# Shaping a nanobody against an Enterobacter kobei cytochrome

How can one binder suit both an oily surface and an acidic loop? This site on a cytochrome from Enterobacter kobei (the sequence may be a single domain) sets helices bearing phenylalanines and branched side chains beside a loop rich in carboxylates. Nonpolar groups favor burial, while charged ones need water or polar partners. Everything said here about structures and binding comes from computation, not measurement.

Target: MNFEEMISALTPHREEVSIKGFKFYARPMTVQEFGEFFYAGKSEKDRNDLMILNCIQNEAGEKVFTDIEQISKLYTTVRSQLAHAVTKASILSDESPDETEKN

Starting nanobody: QVQLVESGGGLVQAGGSLRLSCAASGFTFSNSLMWWYRQAPGKEREWVAAIIIKRGDDWYADSVKGRFTISRDNAKNTVYLQMNSLKPEDTAVYYCNVWYRAGDSGLEEYWGQGTQVTVSA

Computed backbone of the complex, before any changes:
């Protein structure tokens, strides 16, 4: 087992998504992010933009997007695919990223 | 069809307890985010507690921390809200809310019809 395999096994799963040959990695939302993004008054577009901004990473785990304006330039179908990857990573795993967070 | 059926509301004295239930059907229960909200007369609806069903993570509004507990029973597709040390300020209609996956898409929202909780002094 190499270091990368160890880290993958011991850290929360990320959802890989490939769009036109570009690879993106969606990390699961934390409890705080769910509370902020999914309360009743927030629009679907605003929620999706926040998920993409905060949770879409490159392979190295760095955020791909640094502001909403960058996200607004993407095709609608691309924004949907990225947001769905974030919800998929957040809902379908029984592992919680909050267990790796320190207060 | 998605359904959320709340039950367990009623009249209780301050300091008492109630347990609310939300029976869910029409979606994959394990792949959902479920909330309890409440709305007092003349006030805006506010969130109370939430749970990510598969992960088991739960969280609470500050006004109910330490008194209320959200939980689930995967075999019954049911979410509970155990409400202890009830105060008159907890008087409200309590709503079950779900964000669920419909197929391979993102999450969709659905609201229950609500159940009345009245806490007398």
């Amino acid at each position: 087992m190499n270091f990368e395999e160890m880290i993958s096994a011991l850290t929360p799963h990320r959802e890989e998504v490939s769009i036109k040959g570009f690879k993106f990695y969606a990390r699961p939302m934390t409890v705080q992010e769910f509370g902020e993004f999914f309360y009743a008054g927030k629009s679907e577009k605003d929620r999706n933009d926040l998920m993409i901004l905060n949770c879409i990473q490159n392979e190295a785990g760095e955020k791909v997007f640094t502001d909403i304006e960058q996200i607004s330039k993407l095709y609608t179908t691309v924004r949907s695919q990225l947001a769905h990857a974030v919800t998929k990573a957040s809902i379908l795993s029984d592992e919680s990223p909050d267990e790796t967070e320190k207060n | 069809q998605v359904q959320l059926v709340e039950s367990g509301g009623g009249l209780v004295q301050a300091g008492g307890s109630l347990r609310l239930s939300c029976a869910a059907s029409g979606f994959t229960f394990s792949n959902s985010l479920m909330w309890w909200y409440r709305q007092a007369p003349g006030k805006e609806r506010e969130w109370v507690a939430a749970i990510i069903i598969k992960r088991g993570d739960d969280w609470y509004a500050d006004s109910v921390k330490g008194r209320f507990t959200i939980s689930r029973d995967n075999a019954k597709n049911t979410v509970y809200l155990q409400m202890n040390s009830l105060k008159p300020e907890d008087t409200a209609v309590y709503y079950c809310n779900v964000w669920y996956r419909a197929g391979d898409s993102g999450l969709e929202e659905y609201w229950g019809q609500g159940t009345q909780v009245t806490v007398s002094a």

Residues are numbered sequentially along each chain, without an antibody numbering scheme. Mutations are always in the binder. Each variant is made from, and compared with, the working design: the best so far, initially the starting nanobody.

## CDR2 and the hydrophobic patch

What does K54R do? Binder Lys54 lies along target Leu92, Ser93 and Asp94 and hydrogen-bonds to the Leu92 backbone. Predicted affinity is essentially unchanged, so the working design stays. Arginine keeps the packing without the hydrogen bond, suggesting that either long, positive side chain fits.

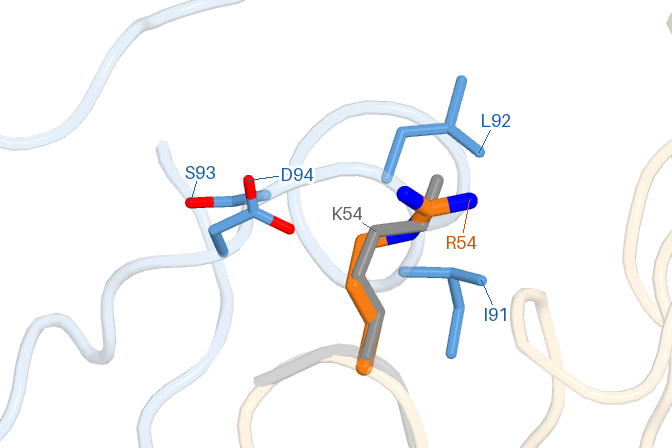
K54R beside target Leu92, Ser93 and Asp94, with the old side chain gray, the new one orange and target residues blue. Here and below, any dashes link polar atoms that lie close in one sampled model; some don't hold up in repeat predictions, and the text doesn't count them.

How does W35F+R55G+W99I fare? Binder Trp35 and Trp99 both contact target Phe38, and Trp99 also meets Arg47. Binder Arg55 hydrogen-bonds to the target's Met29 and Ser90 backbones, rests against Asp94 and Pro97, and forms a salt bridge with Asp98. The variant is predicted to bind far more weakly. No reliable binding arrangement emerges, and lost aromatic surface, lost polar contacts or both could be responsible.

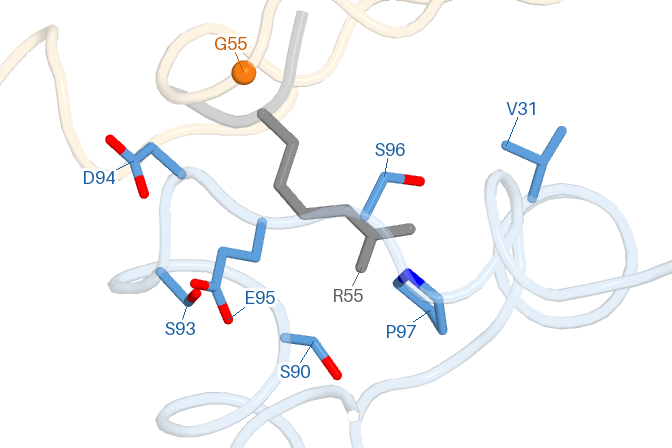
R55G near target Ser90, Asp94 and Pro97, overlaid on the earlier pose.

What about D57R? Binder Asp57 touches target Val31 and hydrogen-bonds to Ser96, but sits near the like charge of Asp98. Reversing its charge is expected to reduce affinity sharply, and the complex becomes uncertain. Arginine might have paired with Asp98, but may be too bulky here, next to the binder's own Arg55.

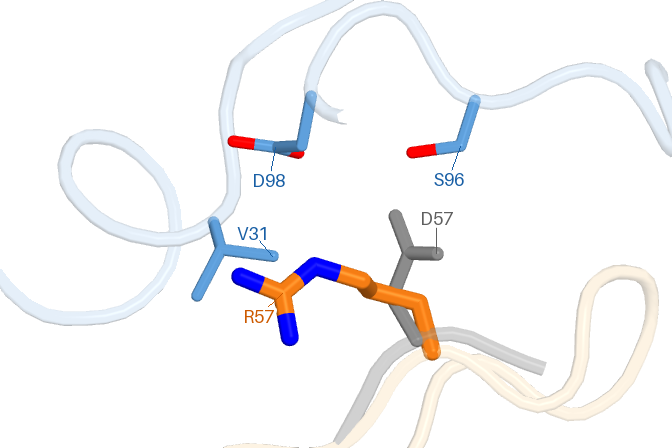
D57R near target Val31, Ser96 and Asp98, overlaid on the earlier pose.

What follows from R55F+W59I+L107K? Besides binder Arg55, this changes Trp59, which covers target Val31, Phe34 and Gly35, and Leu107, which meets target Phe38, Thr87 and Ile91. Much weaker binding is predicted, with no dependable structure. Removing a salt bridge, shrinking a ring and putting charge into an oily patch are all plausible costs.

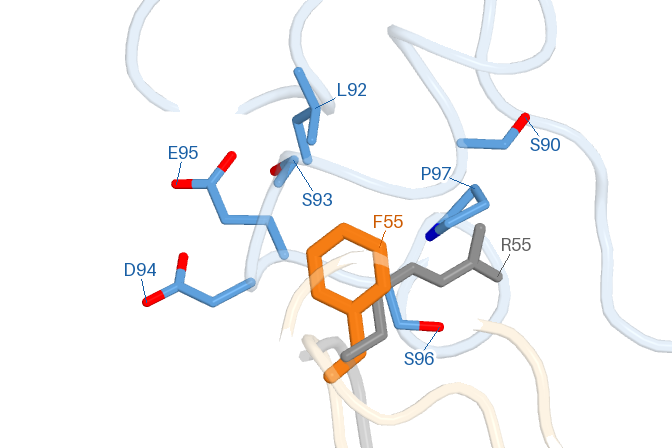
R55F near target Ser90, Asp94 and Pro97, overlaid on the earlier pose.

Consider L33P+R101N+G106S: how does it compare? Binder Leu33 contacts target Phe34 and Phe38, Arg101 leans on target Leu92, and the Gly106 backbone hydrogen-bonds to target His84. These mutations are expected to reduce affinity greatly. The binder's placement is unresolved; proline may distort CDR1, though its effect is not isolated.

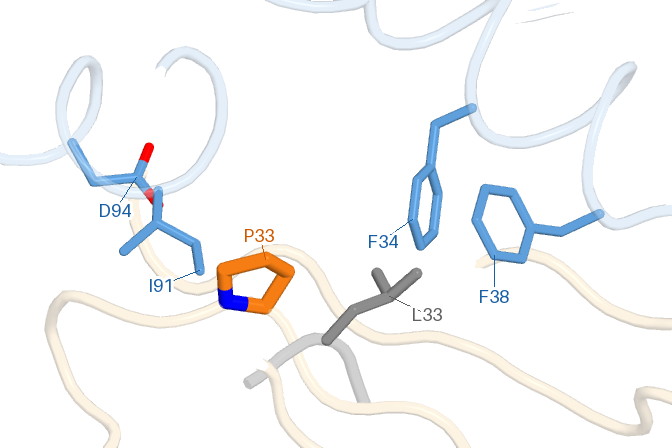
L33P beside target Phe34, Phe38 and Ile91.

What happens with R55I+D57G+L107T? Binder Arg55 and Asp57 face the target's acidic loop, while Leu107 lies against target Phe38 and Ile91. This variant is predicted to bind much more weakly and has no trustworthy pose. It probably sacrifices both polar bonding and nonpolar coverage.

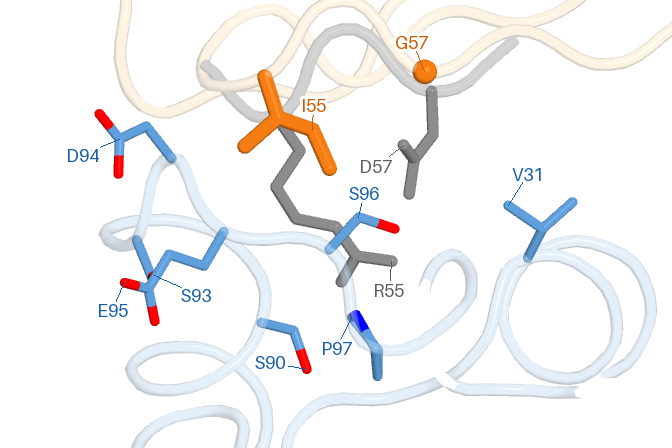
R55I+D57G near target Val31, Ser96 and Pro97, overlaid on the earlier pose.

## The acidic loop and neighboring helices

What does R55N do alone? The binder's arginine links the target's Met29 and Ser90 backbones with Asp98. A large drop in affinity is expected, and no clear docking remains. Asparagine can donate hydrogen bonds, so the likely shortfall is reach, charge or both.

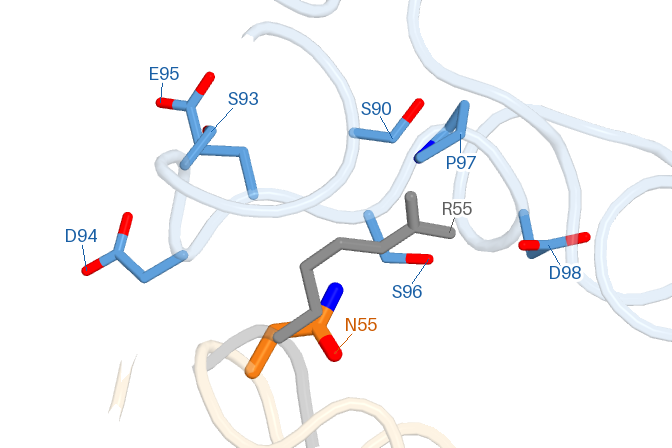
R55N near target Ser90, Pro97 and Asp98, overlaid on the earlier pose.

How does L33S+D57E+W59Q compare? Binder Leu33 and Trp59 share target Phe34, while Asp57 bonds to target Ser96. The prediction is for far weaker binding, without a settled complex. Serine and glutamine would cover the phenylalanine poorly, and the longer glutamate may also be misplaced.

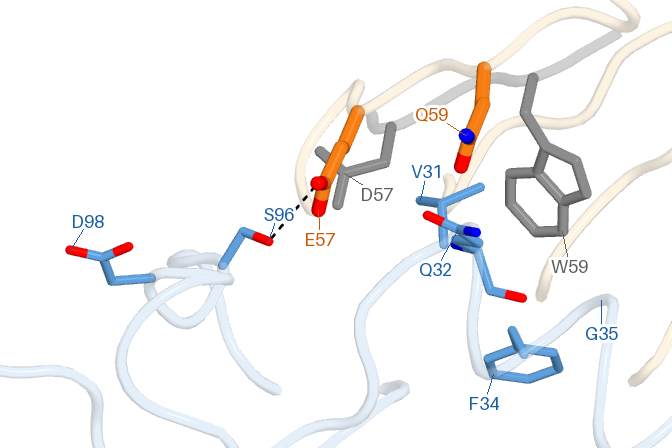
W59Q+D57E near target Val31, Phe34, Gly35 and Ser96.

And K54E+R55K+L107F? Binder Lys54 and Arg55 both touch target Asp94, and Leu107 sits among target Phe38, Thr87 and Ile91. The combination is expected to reduce affinity severely, leaving the binding geometry in doubt. Glutamate could repel the acidic loop, lysine lacks arginine's spread of hydrogen-bond donors, and phenylalanine could crowd its neighbors.

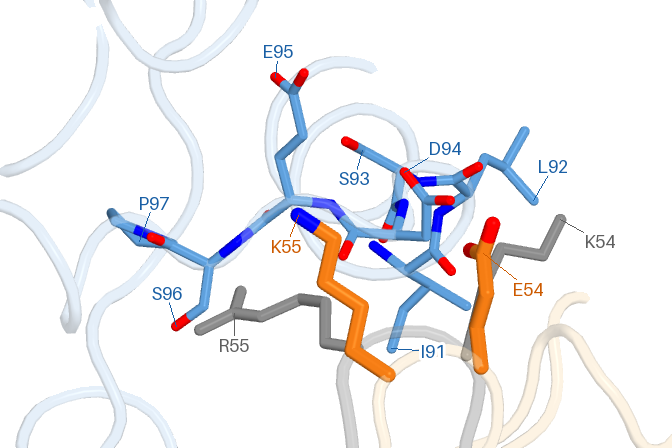
R55K+K54E near target Leu92, Asp94 and Pro97, overlaid on the earlier pose.

What is the effect of D57Q? Binder Asp57 bonds to target Ser96 with Asp98 close by. The neutral replacement is predicted to bind much more weakly, and its pose is unreliable. Since arginine fares similarly, relieving the apparent repulsion is not enough; a short side chain may matter more.

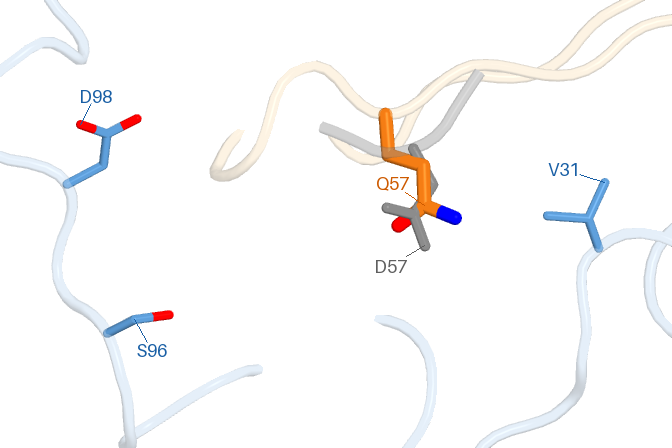
D57Q beside target Val31, Ser96 and Asp98.

Where does W99I lead? Binder Trp99, in CDR3, rests against target Phe38 and Arg47. This one mutation is expected to reduce affinity drastically, with no convincing complex. Isoleucine is hydrophobic too, which suggests that the broad, flat indole ring itself matters.

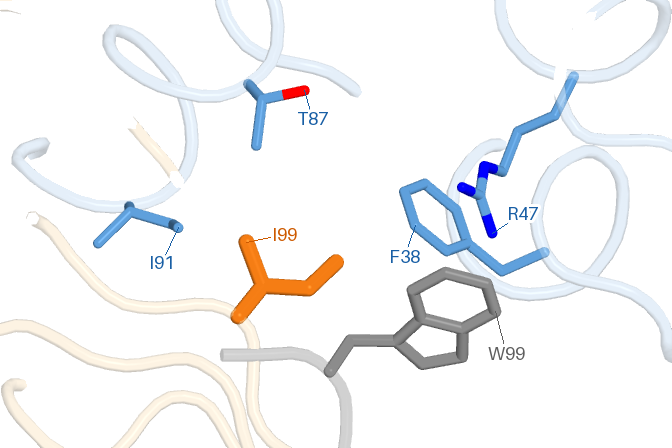
W99I near target Phe38, Arg47, Thr87 and Ile91.

What of R55P? Binder Arg55 reaches past target Asp94 and Pro97 to pair with Asp98. Binding is predicted to be far weaker, and the binder has no well-defined position. Proline offers neither charge nor donors, and may also bend CDR2.

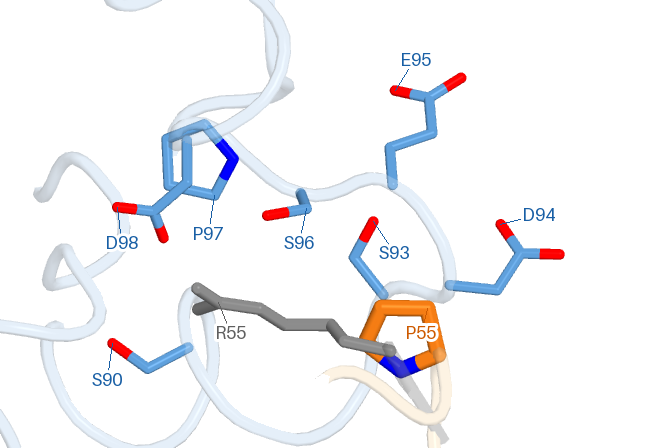
R55P near target Asp94, Pro97 and Asp98, overlaid on the earlier pose.

How does K54R+D57A+R101E perform? Binder Lys54 and Arg101 both touch target Leu92, and Asp57 contacts target Val31 and Ser96. The variant is predicted to bind more weakly, though it keeps a defined pose. Binder Arg54 retains the Leu92 backbone bond and adds a salt bridge to target Asp94. Ala57 only grazes target Thr100, and binder Glu101 only brushes target His84 and Leu92.

Binder Arg55 now bonds to target Ser96 but loses Met29 and Pro97, and binder Tyr37 loses its bond to the target's Ala40 backbone. Because K54R alone changes little, the other mutations are the likelier cause. The starting nanobody remains the working design.

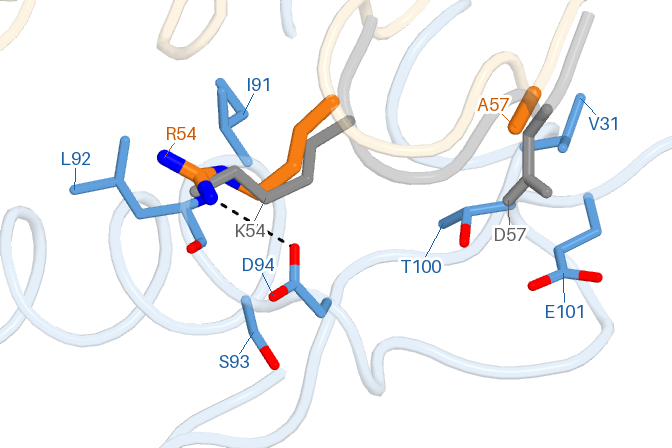
K54R+D57A near target Val31, Leu92, Asp94 and Thr100.

## CDR3 and the helical face

What does S105G do? Binder Ser105 makes only glancing contact with target His84. The mutation is expected to reduce affinity greatly, and the pose becomes uncertain. So slight a contact does not explain this; glycine may make CDR3 too flexible.

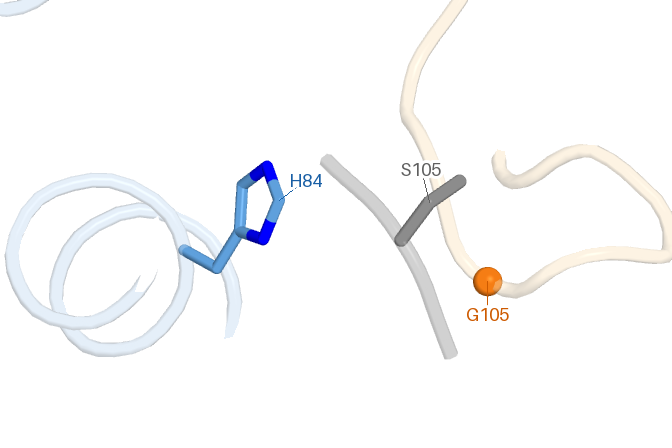
S105G near target His84, overlaid on the earlier pose.

What comes of R101N+S105I+G106R? Binder Arg101 contacts target Leu92, Ser105 skims target His84, and Gly106 bonds to that histidine through its backbone. Together the mutations are expected to enhance affinity, and this becomes the working design. Ile105 lies against target Thr87, Lys88 and Leu92, Asn101 has no consistent partner, and Arg106 just reaches target Glu44.

Binder Trp35 gains contact with target Gly35 and Tyr39, and binder Tyr37 with Tyr39, while Lys54 and Arg55 lose their bonds to the target's Leu92 and Ser90 backbones, respectively. Added nonpolar burial plausibly outweighs those losses, but no single mutation can be credited.

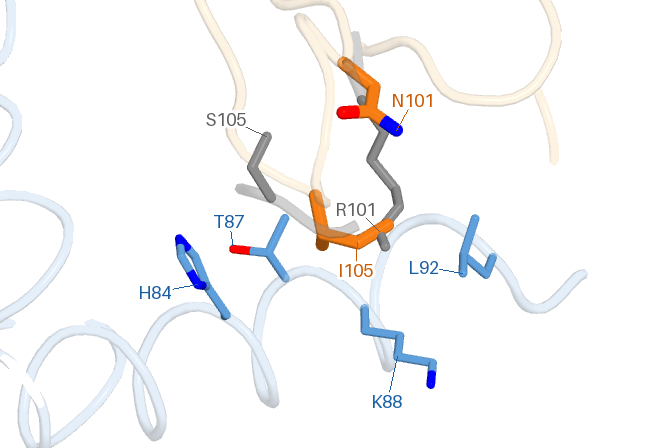
S105I+R101N near target His84, Thr87, Lys88 and Leu92.

How does W35I+W99F+L107T fare on this background? Binder Trp35, Trp99 and Leu107 all surround target Phe38, and Trp99 now hydrogen-bonds to its backbone. Far weaker binding is predicted, with no credible arrangement. Every replacement is smaller and phenylalanine cannot donate that bond, so the enclosure probably loosens.

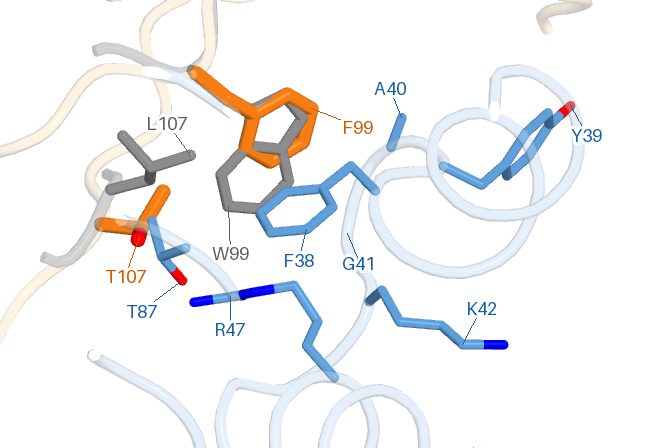
L107T+W99F near target Phe38, Arg47 and Thr87, overlaid on the earlier pose.

What about N31R+W59V+D104P? Binder Asn31 lightly touches target Ile91 and Leu92, Trp59 covers target Val31, Phe34 and Gly35, and Asp104 grazes target His84. This set is expected to reduce affinity substantially. The binder shifts: Arg31 meets target Leu92, the Pro104 backbone bonds to target Lys88, and Val59 keeps Phe34 and Gly35 but loses Val31. Despite new contacts elsewhere, binder Trp35 and Tyr37 let go of target Tyr39. The smaller residue at 59 or a stiffened CDR3 could be responsible.

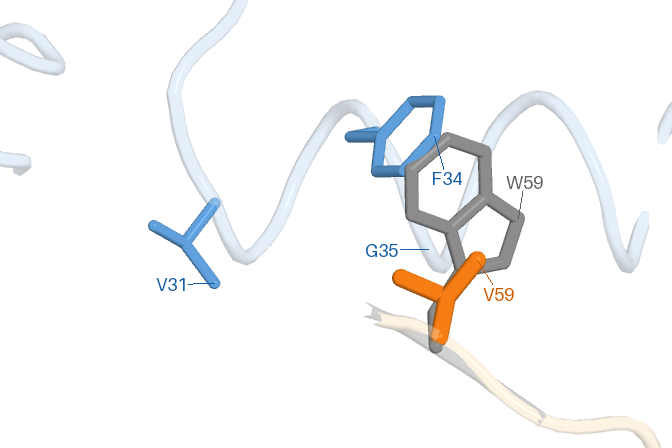
W59V beside target Val31, Phe34 and Gly35, with the old binder overlaid on the new pose.

What does I105M change? Binder Ile105 contacts target Thr87, Lys88 and Leu92. The methionine variant is predicted to bind more tightly and becomes the working design. Met105 keeps those partners and adds target His84 and Ile91, probably because its longer, unbranched chain follows the helix more closely. Binder Lys54 and Arg55 regain their bonds to the target's Leu92 and Ser90 backbones, and Arg106 settles against target Glu44 in a salt bridge.

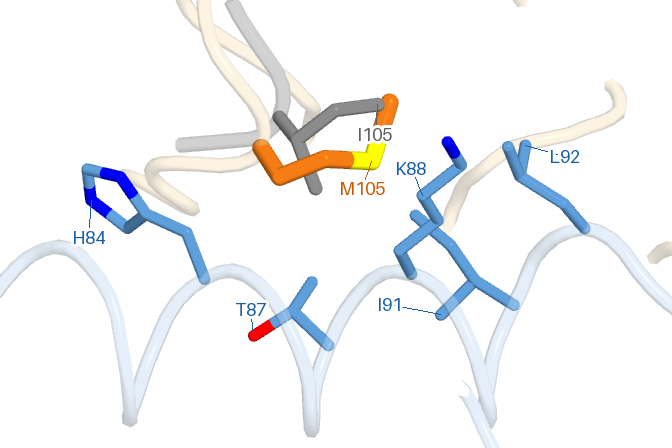
I105M among target His84, Thr87, Lys88, Ile91 and Leu92.

## The whole interface

The best design overall carries R101N+S105M+G106R. Its modelled interface is confident, and it is predicted to bind more tightly than the starting nanobody.

Final nanobody: QVQLVESGGGLVQAGGSLRLSCAASGFTFSNSLMWWYRQAPGKEREWVAAIIIKRGDDWYADSVKGRFTISRDNAKNTVYLQMNSLKPEDTAVYYCNVWYNAGDMRLEEYWGQGTQVTVSA

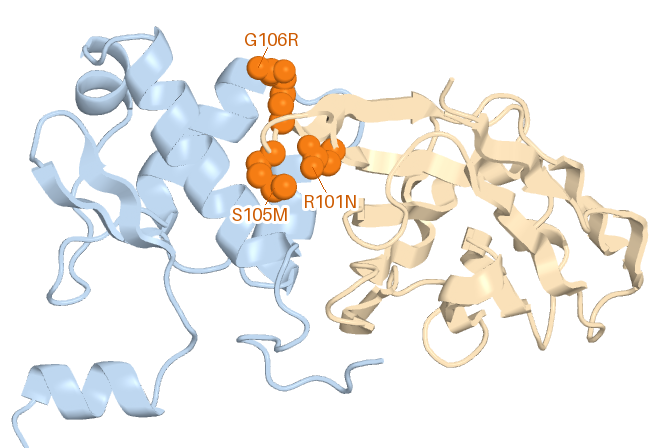
The final complex, with the target pale blue, the binder pale orange and side chains that differ from the start shown as orange spheres.

The predictions favor large nonpolar side chains around target Phe34 and Phe38: binder Leu33, Trp35, Trp59, Trp99 and Leu107. The case is clearest for Trp99, since the others change only in combinations. Along the target helix bearing Thr87 and Ile91, they favor a long, flexible, hydrophobic residue at binder position 105, with methionine ahead of isoleucine.

At the acidic loop, they favor arginine at binder position 55, the short aspartate at 57, and lysine or arginine at 54. Arg106 offers a further charge pair with target Glu44, though its contribution is not isolated. They argue against shrinking the side chains around Phe38, replacing Arg55, lengthening residue 57 to escape a nearby like charge, or placing glycine at 105.